# Mutating an antibody Fv against a PH domain-like protein

Our target is a PH domain-like protein from Neocallimastigaceae.

Target sequence: MDTAQKHAINLSVLKRYDNSITTIIESSSHVVVYSFEPSLQTWKKKGIEGTMFIFRRTKEPTTGFLVMNRLTPDNLIVYITSNMEIEISGDFVIYKTADDDVNGLWIYEAKDRERVGALLQEYALKI

Starting Fv, with the heavy (H:) and light (L:) chains each numbered sequentially: VH: QVQLVQSGAEVKKPGASVKVSCKASGYTLTKNVAHWVRQAPGQGLEYMGWIDPSDGEINYAQKFQGRVTMTRDTSISTVYMEVRRLRSDDTAVYYCATTYNKKQVWGQGTLVTVSS VL: DIVMTQSPSSLSASVGDRVTITCRASQNISISLHWYQHEPGKAPKLLIYATLFLAGGVTSRFSGSGSGTDFTLTISTLQPEDFATYYCLQALEDQKTFGGGTKVDIK

Here is the predicted structure of the unmutated complex.
């Protein structure tokens, strides 16, 4: 299956979750989602891991990301807003949402970490 | 108002035990983990462990493993921390703490004095 | 068994000074580090969680930075209410360890 066919299949899958998605900007093949648990003051796996896609869509916010969960049907989808704080720390890209939830994306591929983090930071700033 | 109210100060002899209570009000005890921290006179803060009151799950800091027991009584919204085989260096103020609405709430502290 | 080495153990400063406090972990703790302020006779107060996020109601004069093993708390312009002892807390997984504390005294 060539790159164009893989891209078209992936885009069609993303559109099932959000039909306004038009473009896959980037991907990373192995991402594990963590949430910060304030009660224990520690990080816990959220039960979501798989391929991460950074996407563009026609609605505001115009960018976001999705982690396609290989463990259960429940995926993570996050729309990037100007209120998001995004930091790169070691193997993690860490983001804080407007409702003060803190989450971490553990990124297996070292070559993806800085690139994914920088893209997410760029999109949060452009809003 | 969310509060944690601890039992009063205690004076104990070496070798005895002490059990400090921490009563929650203004929130449901079983929704949040309770943490225990102490401070000996002239010393820094020392983490002791936590209890999840919903199921009684516990984690003790390694230093206290085998001497500390944490329990709960959800019928009176209370957690307990007991230190056994007390030594003079267990003299400290003992605190309980929890997180409510993403903010930490601390008890007022309980002074335990261990002297002969 | 993660040891937190906090420095300095004490310092003297004036109102208006920039104050920097450091913590070093004995192993990589990623961003699992919190900062507490403690005044004698009061319960400790969370200032910064997960290395850099301000706790609710904490003034932006406080900031945190670092990752891995080296972490910093900064007070940009010291105020009279900031004279206290400061502690880092590592919270990697289930085990938690305080640093030794840094007492900030008036000069």
């Amino acid at each position: 299956m060539d790159t164009a066919q893989k891209h078209a299949i992936n885009l069609s899958v993303l559109k099932r979750y959000d039909n306004s998605i038009t473009t896959i900007i980037e991907s990373s093949s192995h991402v594990v989602v963590y949430s910060f648990e304030p009660s224990l003051q520690t990080w816990k796996k959220k039960g979501i891991e798989g391929t991460m896609f950074i996407f563009r869509r026609t609605k505001e916010p115009t960018t976001g990301f999705l982690v396609m969960n290989r463990l259960t049907p429940d995926n993570l989808i996050v729309y990037i807003t100007s209120n998001m704080e995004i930091e790169i720390s070691g193997d993690f890209v860490i983001y804080k949402t407007a409702d003060d939830d803190v989450n971490g994306l553990w990124i297996y591929e070292a070559k993806d970490r800085e690139r994914v983090g920088a893209l997410l930071q760029e999109y949060a700033l452009k809003i | 108002q969310v509060q944690l109210v601890q039992s009063g100060a205690e004076v104990k002899k070496p070798g005895a035990s002490v059990k400090v209570s921490c009563k929650a009000s203004g929130y449901t005890l079983t929704k949040n983990v309770a943490h225990w921290v102490r401070q000996a006179p002239g010393q820094g803060l020392e983490y002791m462990g936590w209890i999840d009151p919903s199921d009684g799950e516990i984690n003790y800091a390694q230093k206290f493993q085998g001497r500390v027991t944490m329990t709960r009584d959800t019928s009176i919204s209370t957690v307990y921390m007991e230190v056994r085989r007390l030594r003079s260096d267990d003299t400290a103020v003992y605190y309980c703490a929890t997180t409510y609405n993403k903010k930490q709430v601390w008890g007022q502290g309980t002074l335990v004095t261990v002297s002969s | 068994d993660i040891v937190m080495t906090q420095s300095p153990s004490s310092l003297s400063a004036s109102v208006g000074d920039r104050v920097t406090i450091t913590c070093r972990a004995s192993q990589n703790i990623s961003i699992s580090l919190h900062w507490y302020q403690h005044e004698p006779g009061k319960a400790p107060k969370l200032l910064i969680y997960a290395t850099l996020f301000l706790a609710g109601g904490v003034t932006s004069r406080f900031s945190g930075s670092g990752s891995g093993t080296d972490f910093t708390l900064t007070i940009s312009t010291l105020q009279p209410e900031d004279f206290a002892t400061y502690y880092c807390l590592q919270a990697l997984e289930d085990q938690k360890t305080f640093g030794g504390g840094t007492k900030v005294d008036i000069k």

Every structure and binding effect we discuss is a model prediction, and none is an experimental measurement.

## Trial 1: L:F53H

We begin in CDR-L2, where histidine replaces L:Phe53, a ring resting on the target's Glu85, Ile94, Lys96 and Val102 (target residues carry no prefix). The mutation is predicted to be strongly deleterious, so the starting design remains our reference, the best so far. No reliable pose emerges, but histidine may be too polar for this patch.

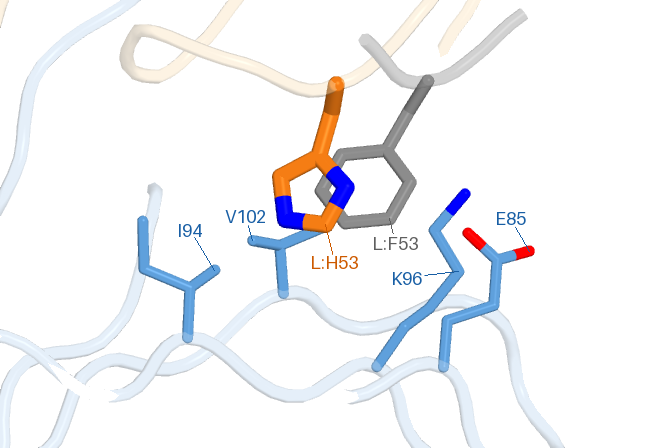
L:F53H, with the old side chain gray, the new one orange, and target residues Glu85, Ile94, Lys96 and Val102 blue. Each close-up shows one of several predicted models, with close polar atoms joined by dashes; the description keeps to bonds found in a majority of the models.

## Trial 2: H:T99D

In CDR-H3, H:Thr99 lies against Pro38 and hydrogen-bonds to its backbone. Aspartate here is disfavored by the calculation. We have no trustworthy structure, though a carboxylate would plausibly be a poor neighbor for a proline ring and a backbone carbonyl.

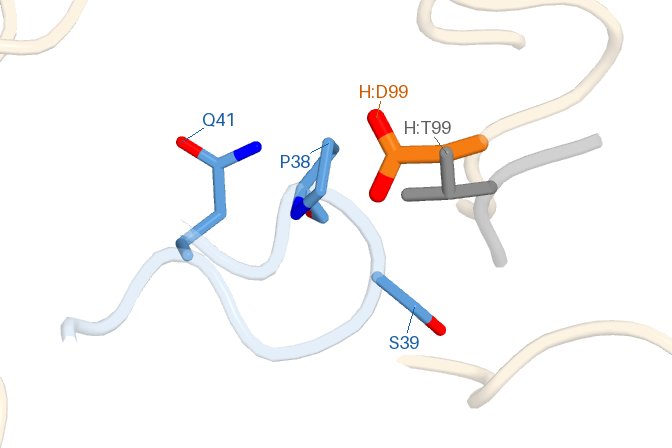
H:T99D beside the target's Pro38, Ser39 and Gln41.

## Trial 3: L:I31A

Now we trim L:Ile31 of CDR-L1, which contacts Trp43 and Ile94, to alanine. This is predicted to be beneficial and becomes the reference. Alanine only grazes Trp43, Ser89 and Ile94, so perhaps isoleucine was crowding the site.

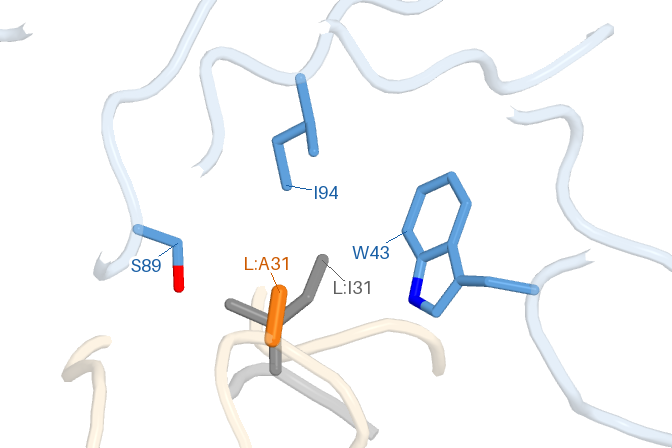
L:I31A with the target's Trp43, Ser89 and Ile94.

## Trial 4: L:A91G

In this reference, L:Ala91 of CDR-L3 just brushes Gln41 and Thr42. Changing it to glycine is predicted to be neutral, and we keep alanine. The faint contacts persist and H:Gln104 gains a hydrogen bond to Gln41. The methyl group seems to contribute little.

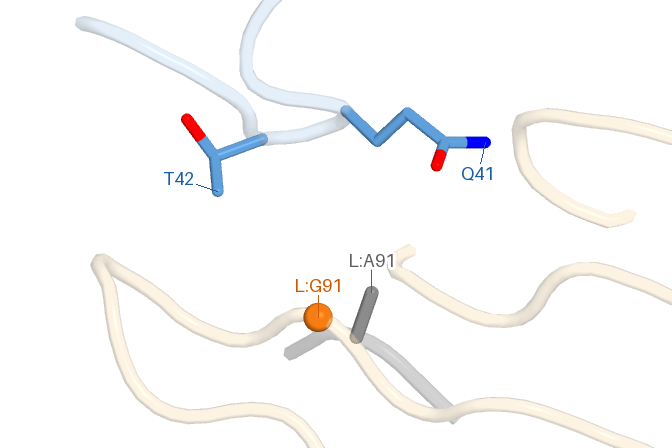
L:A91G near the target's Gln41 and Thr42.

## Trial 5: L:F53G

What if glycine replaces L:Phe53, taking its ring away from Glu85, Ile94, Lys96 and Val102? The calculation disfavors it. Glycine scarcely reaches Lys96 and Val102. Nearby light-chain residues gain contacts, but H:His35 and H:Trp50 stop packing against Leu40, and L:His34 loses its bond to the Gln41 backbone. Emptying this position may shift the whole Fv.

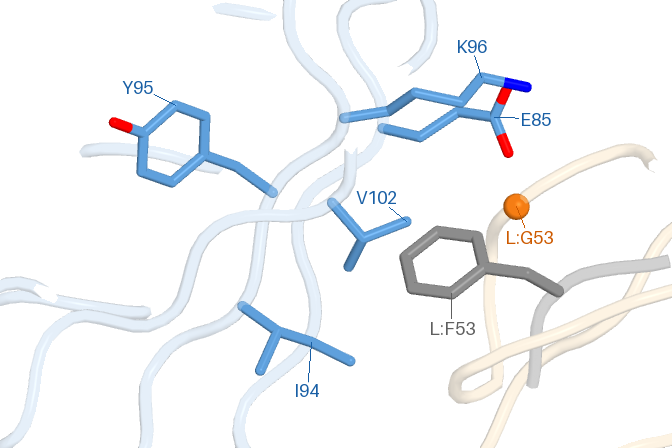
L:F53G facing the target's Glu85, Ile94, Tyr95, Lys96 and Val102.

## Trial 6: L:Y49F

The framework residue L:Tyr49 sits against Phe36 and Val102, and phenylalanine removes only its hydroxyl. The change is predicted to be helpful, and we carry it forward. The ring keeps both partners, while H:Asn32 gains contact with Ser39. This hydrophobic spot probably has little use for a polar group.

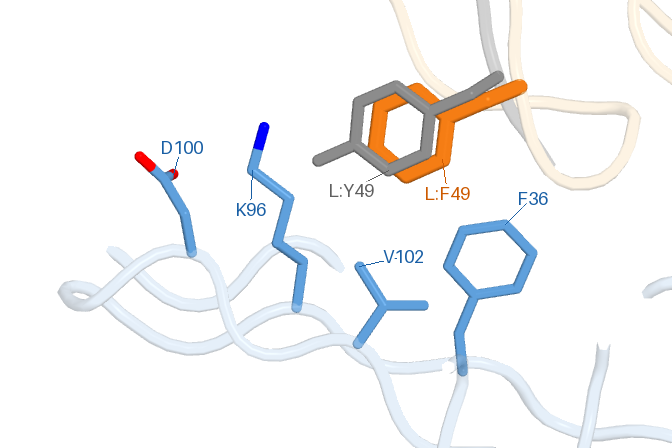
L:Y49F among the target's Phe36, Lys96, Asp100 and Val102.

## Trial 7: L:H34N

L:His34 in CDR-L1 leans on Phe36 and hydrogen-bonds to the Gln41 backbone. Substituting asparagine is predicted to be harmful. It bonds to Gln41 but gives up Phe36, and L:Tyr36 loses its own bond to Gln41. Those losses apparently outweigh a contact gained between L:Phe53 and Glu85.

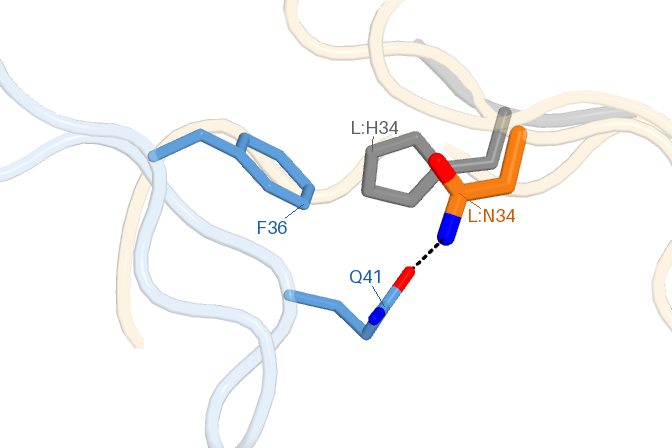
L:H34N next to the target's Phe36 and Gln41.

## Trial 8: L:A31L

We next put leucine in place of L:Ala31, which lightly touches Trp43, Ser89 and Ile94. This is predicted to be deleterious. Leucine packs against Trp43, Phe92 and Ile94, and its backbone bonds to Trp43, yet H:Asn32 comes away from Ser39 and L:Ser67 from Ser89. Bulk here may buy local contact at the expense of the wider fit.

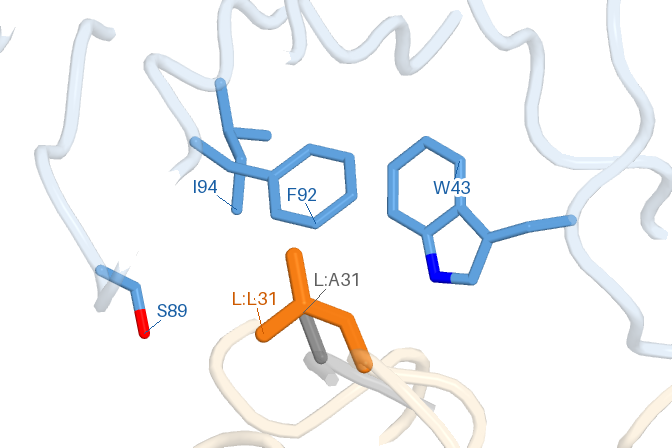
L:A31L with the target's Trp43, Ser89, Phe92 and Ile94.

## Trial 9: L:K96G

In CDR-L3, L:Lys96 donates a hydrogen bond to the Leu40 backbone. Glycine in its place is heavily disfavored by the calculation. Without a dependable pose, we can only infer that losing this bond, or loosening the loop, is costly.

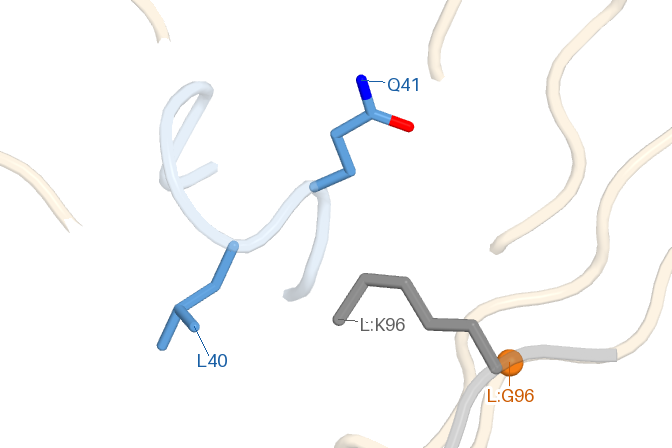
L:K96G beside the target's Leu40 and Gln41.

## Trial 10: L:F49V

Here valine replaces L:Phe49, whose ring meets Phe36 and Val102. The mutation is predicted to be severely harmful, and the complex cannot be placed with confidence. Valine is hydrophobic too, but presumably too short to reach both partners.

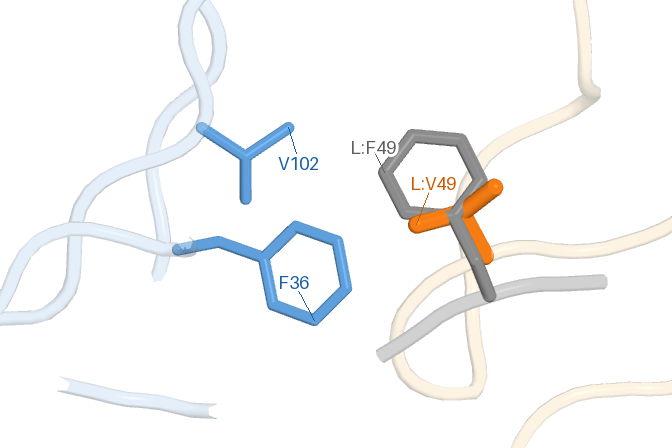
L:F49V opposite the target's Phe36 and Val102.

## Trial 11: L:T51S

L:Thr51 of CDR-L2 makes only glancing contact with Ser89. Serine is predicted to be harmless, with no gain, so threonine stays. The smaller residue has no persistent target contact, and there was probably little to lose.

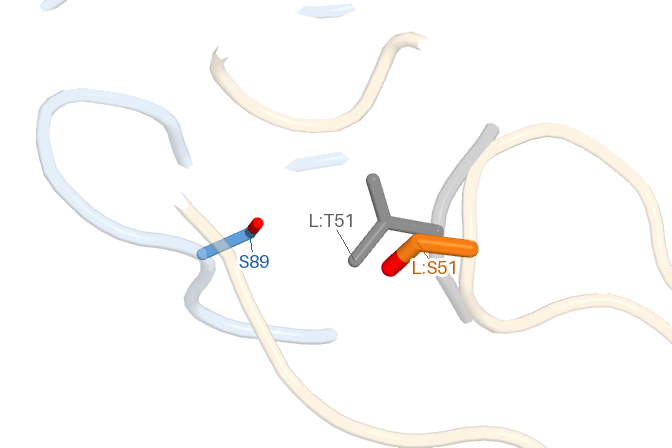
L:T51S near the target's Ser89.

## Trial 12: L:K96H

We return to L:Lys96, bonded to the Leu40 backbone, and try histidine. The exchange is predicted to be neutral, leaving the reference unchanged. Histidine keeps that bond, and L:His34 and L:Ala91 settle against Gln41, while H:Lys102 leaves Pro38. Set beside the glycine result, this suggests that the hydrogen bond matters more than lysine's charge.

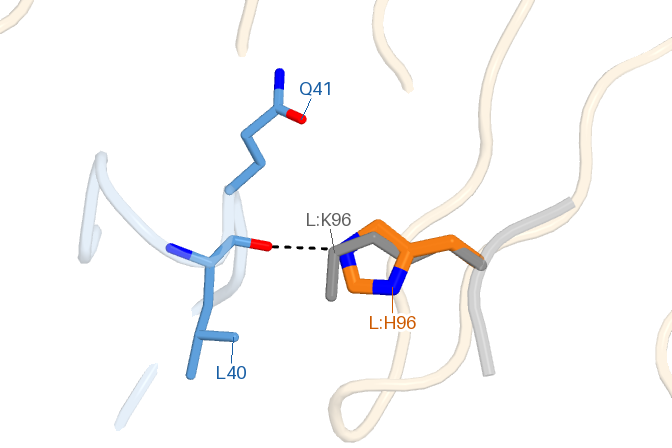
L:K96H with the target's Leu40 and Gln41.

## Trial 13: L:A91S

Serine adds a hydroxyl to L:Ala91, which skims Gln41 and Thr42. The calculation favors it, and we have a new reference. Serine packs against Gln41 and bonds to its backbone, while L:His34 trades its bond there for packing. L:Ala31 gains Trp43 and L:Phe53 gains Glu85, though H:His35 loses Leu40 and H:Lys102 loses Pro38. The hydroxyl may be the better-placed partner for that backbone.

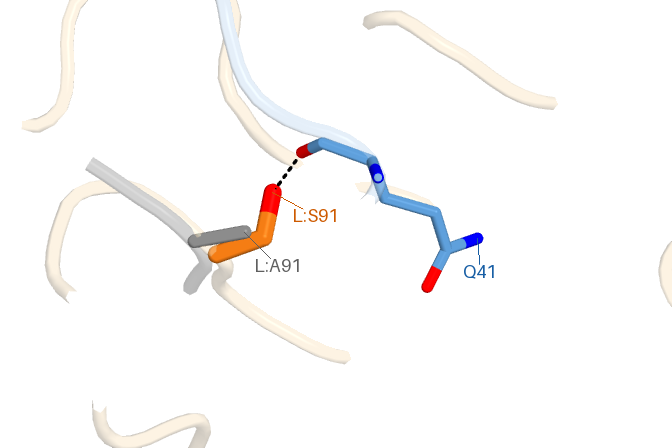
L:A91S alongside the target's Gln41.

## Trial 14: L:L52V

In CDR-L2, L:Leu52 rests on Glu87, and we shorten it to valine. This is predicted to be beneficial and joins the reference. Valine also rests on Glu87, so the contacts do not explain the gain.

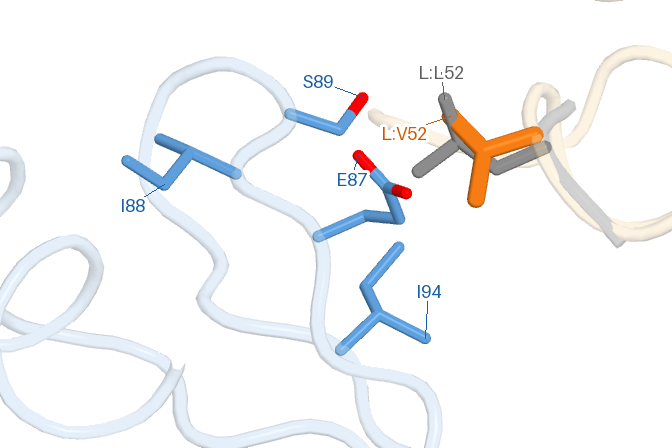
L:L52V by the target's Glu87, Ile88, Ser89 and Ile94.

## Trial 15: L:F53G

L:Phe53 now covers Glu85, Ile94, Tyr95, Lys96 and Val102, and we test glycine in this background. It is again predicted to be deleterious. Glycine holds no lasting contact, and although L:Val52 reaches Ile94, H:Lys102 loses Asp100. The patch appears to need a substantial side chain.

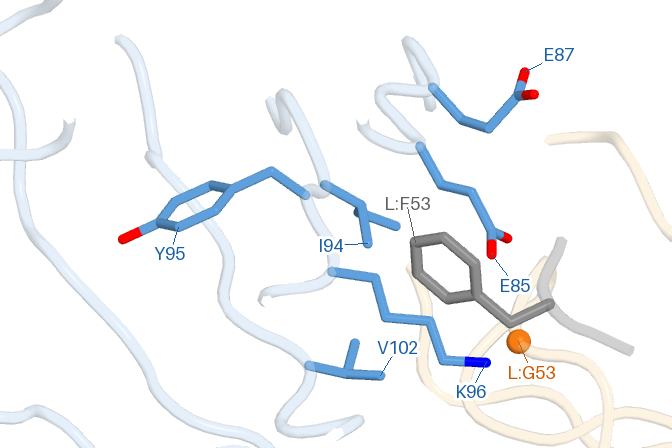
L:F53G with the target's Glu85, Glu87, Ile94, Tyr95, Lys96 and Val102.

## Trial 16: L:H34N

We also revisit asparagine at L:His34, which now lies against Phe36 and Gln41. This time it is predicted to be neutral, and histidine stays. Asparagine bonds to Gln41 and L:Phe53 gains Glu87, while the losses include the Phe36 contact and L:Tyr36's bond to Gln41. Perhaps histidine matters less once L:Ser91 holds the Gln41 backbone.

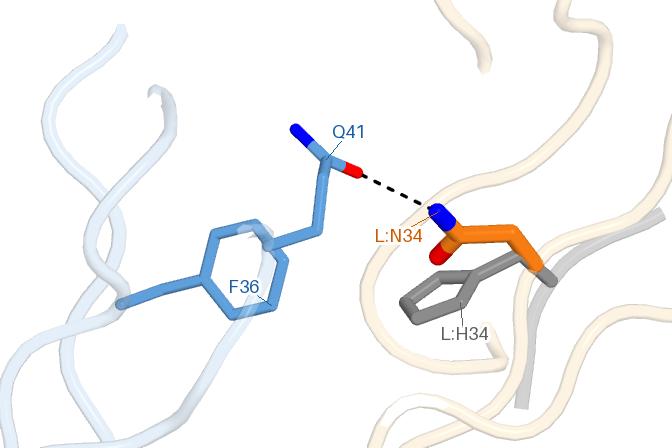
L:H34N beside the target's Phe36 and Gln41.

## Trial 17: L:F53M

Now methionine replaces L:Phe53 over Glu85, Ile94, Tyr95, Lys96 and Val102. It is predicted to be helpful, and we adopt it. Methionine lies along Glu87, Ile94 and Lys96, and L:Thr51 and L:Val52 close onto Ser89, although L:Ala31 stops packing against Trp43. A flexible hydrophobic chain may cover the patch while letting the loop sit closer.

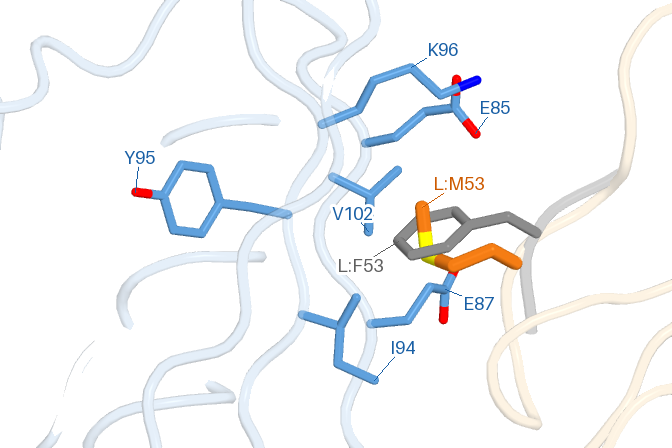
L:F53M with the target's Glu85, Glu87, Ile94, Tyr95, Lys96 and Val102.

## L:I31A/Y49F/L52V/F53M/A91S together

These mutations make up our best design, which the calculation strongly favors over the start and models with a confident interface.

Final sequence: VH: QVQLVQSGAEVKKPGASVKVSCKASGYTLTKNVAHWVRQAPGQGLEYMGWIDPSDGEINYAQKFQGRVTMTRDTSISTVYMEVRRLRSDDTAVYYCATTYNKKQVWGQGTLVTVSS VL: DIVMTQSPSSLSASVGDRVTITCRASQNISASLHWYQHEPGKAPKLLIFATVMLAGGVTSRFSGSGSGTDFTLTISTLQPEDFATYYCLQSLEDQKTFGGGTKVDIK

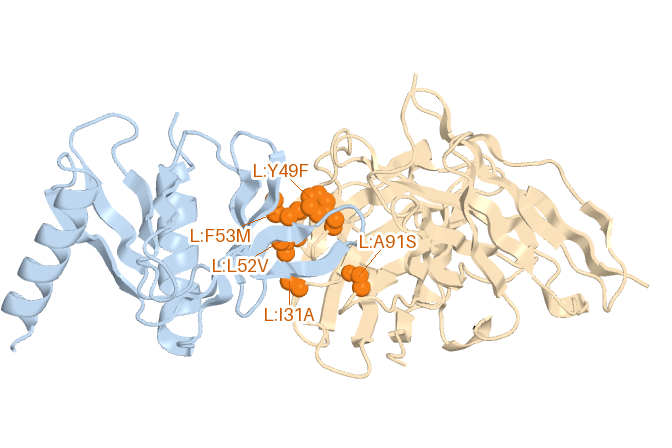
The final complex, with the target pale blue, the binder pale orange and the mutated side chains as orange spheres.

So what does this target want? The predictions favor hydrogen bonds along its Pro38 to Gln41 backbone, from threonine at H:99, serine at L:91 and a donor such as lysine or histidine at L:96. H:Val33, H:His35 and H:Trp50 also hold this stretch, and H:Lys102 forms a salt bridge with Asp101, though no trial tests them.

Across the target's strands, they favor hydrophobic side chains of suitable size: phenylalanine at L:49 against Phe36 and Val102, methionine at L:53 over Ile94, valine at L:52 and a small alanine at L:31. Histidine is the safer choice at L:34, where tolerance for asparagine depends on the background.

They argue against aspartate at H:99, bulk at L:31, valine at L:49, histidine at L:53, and glycine at either L:53 or L:96.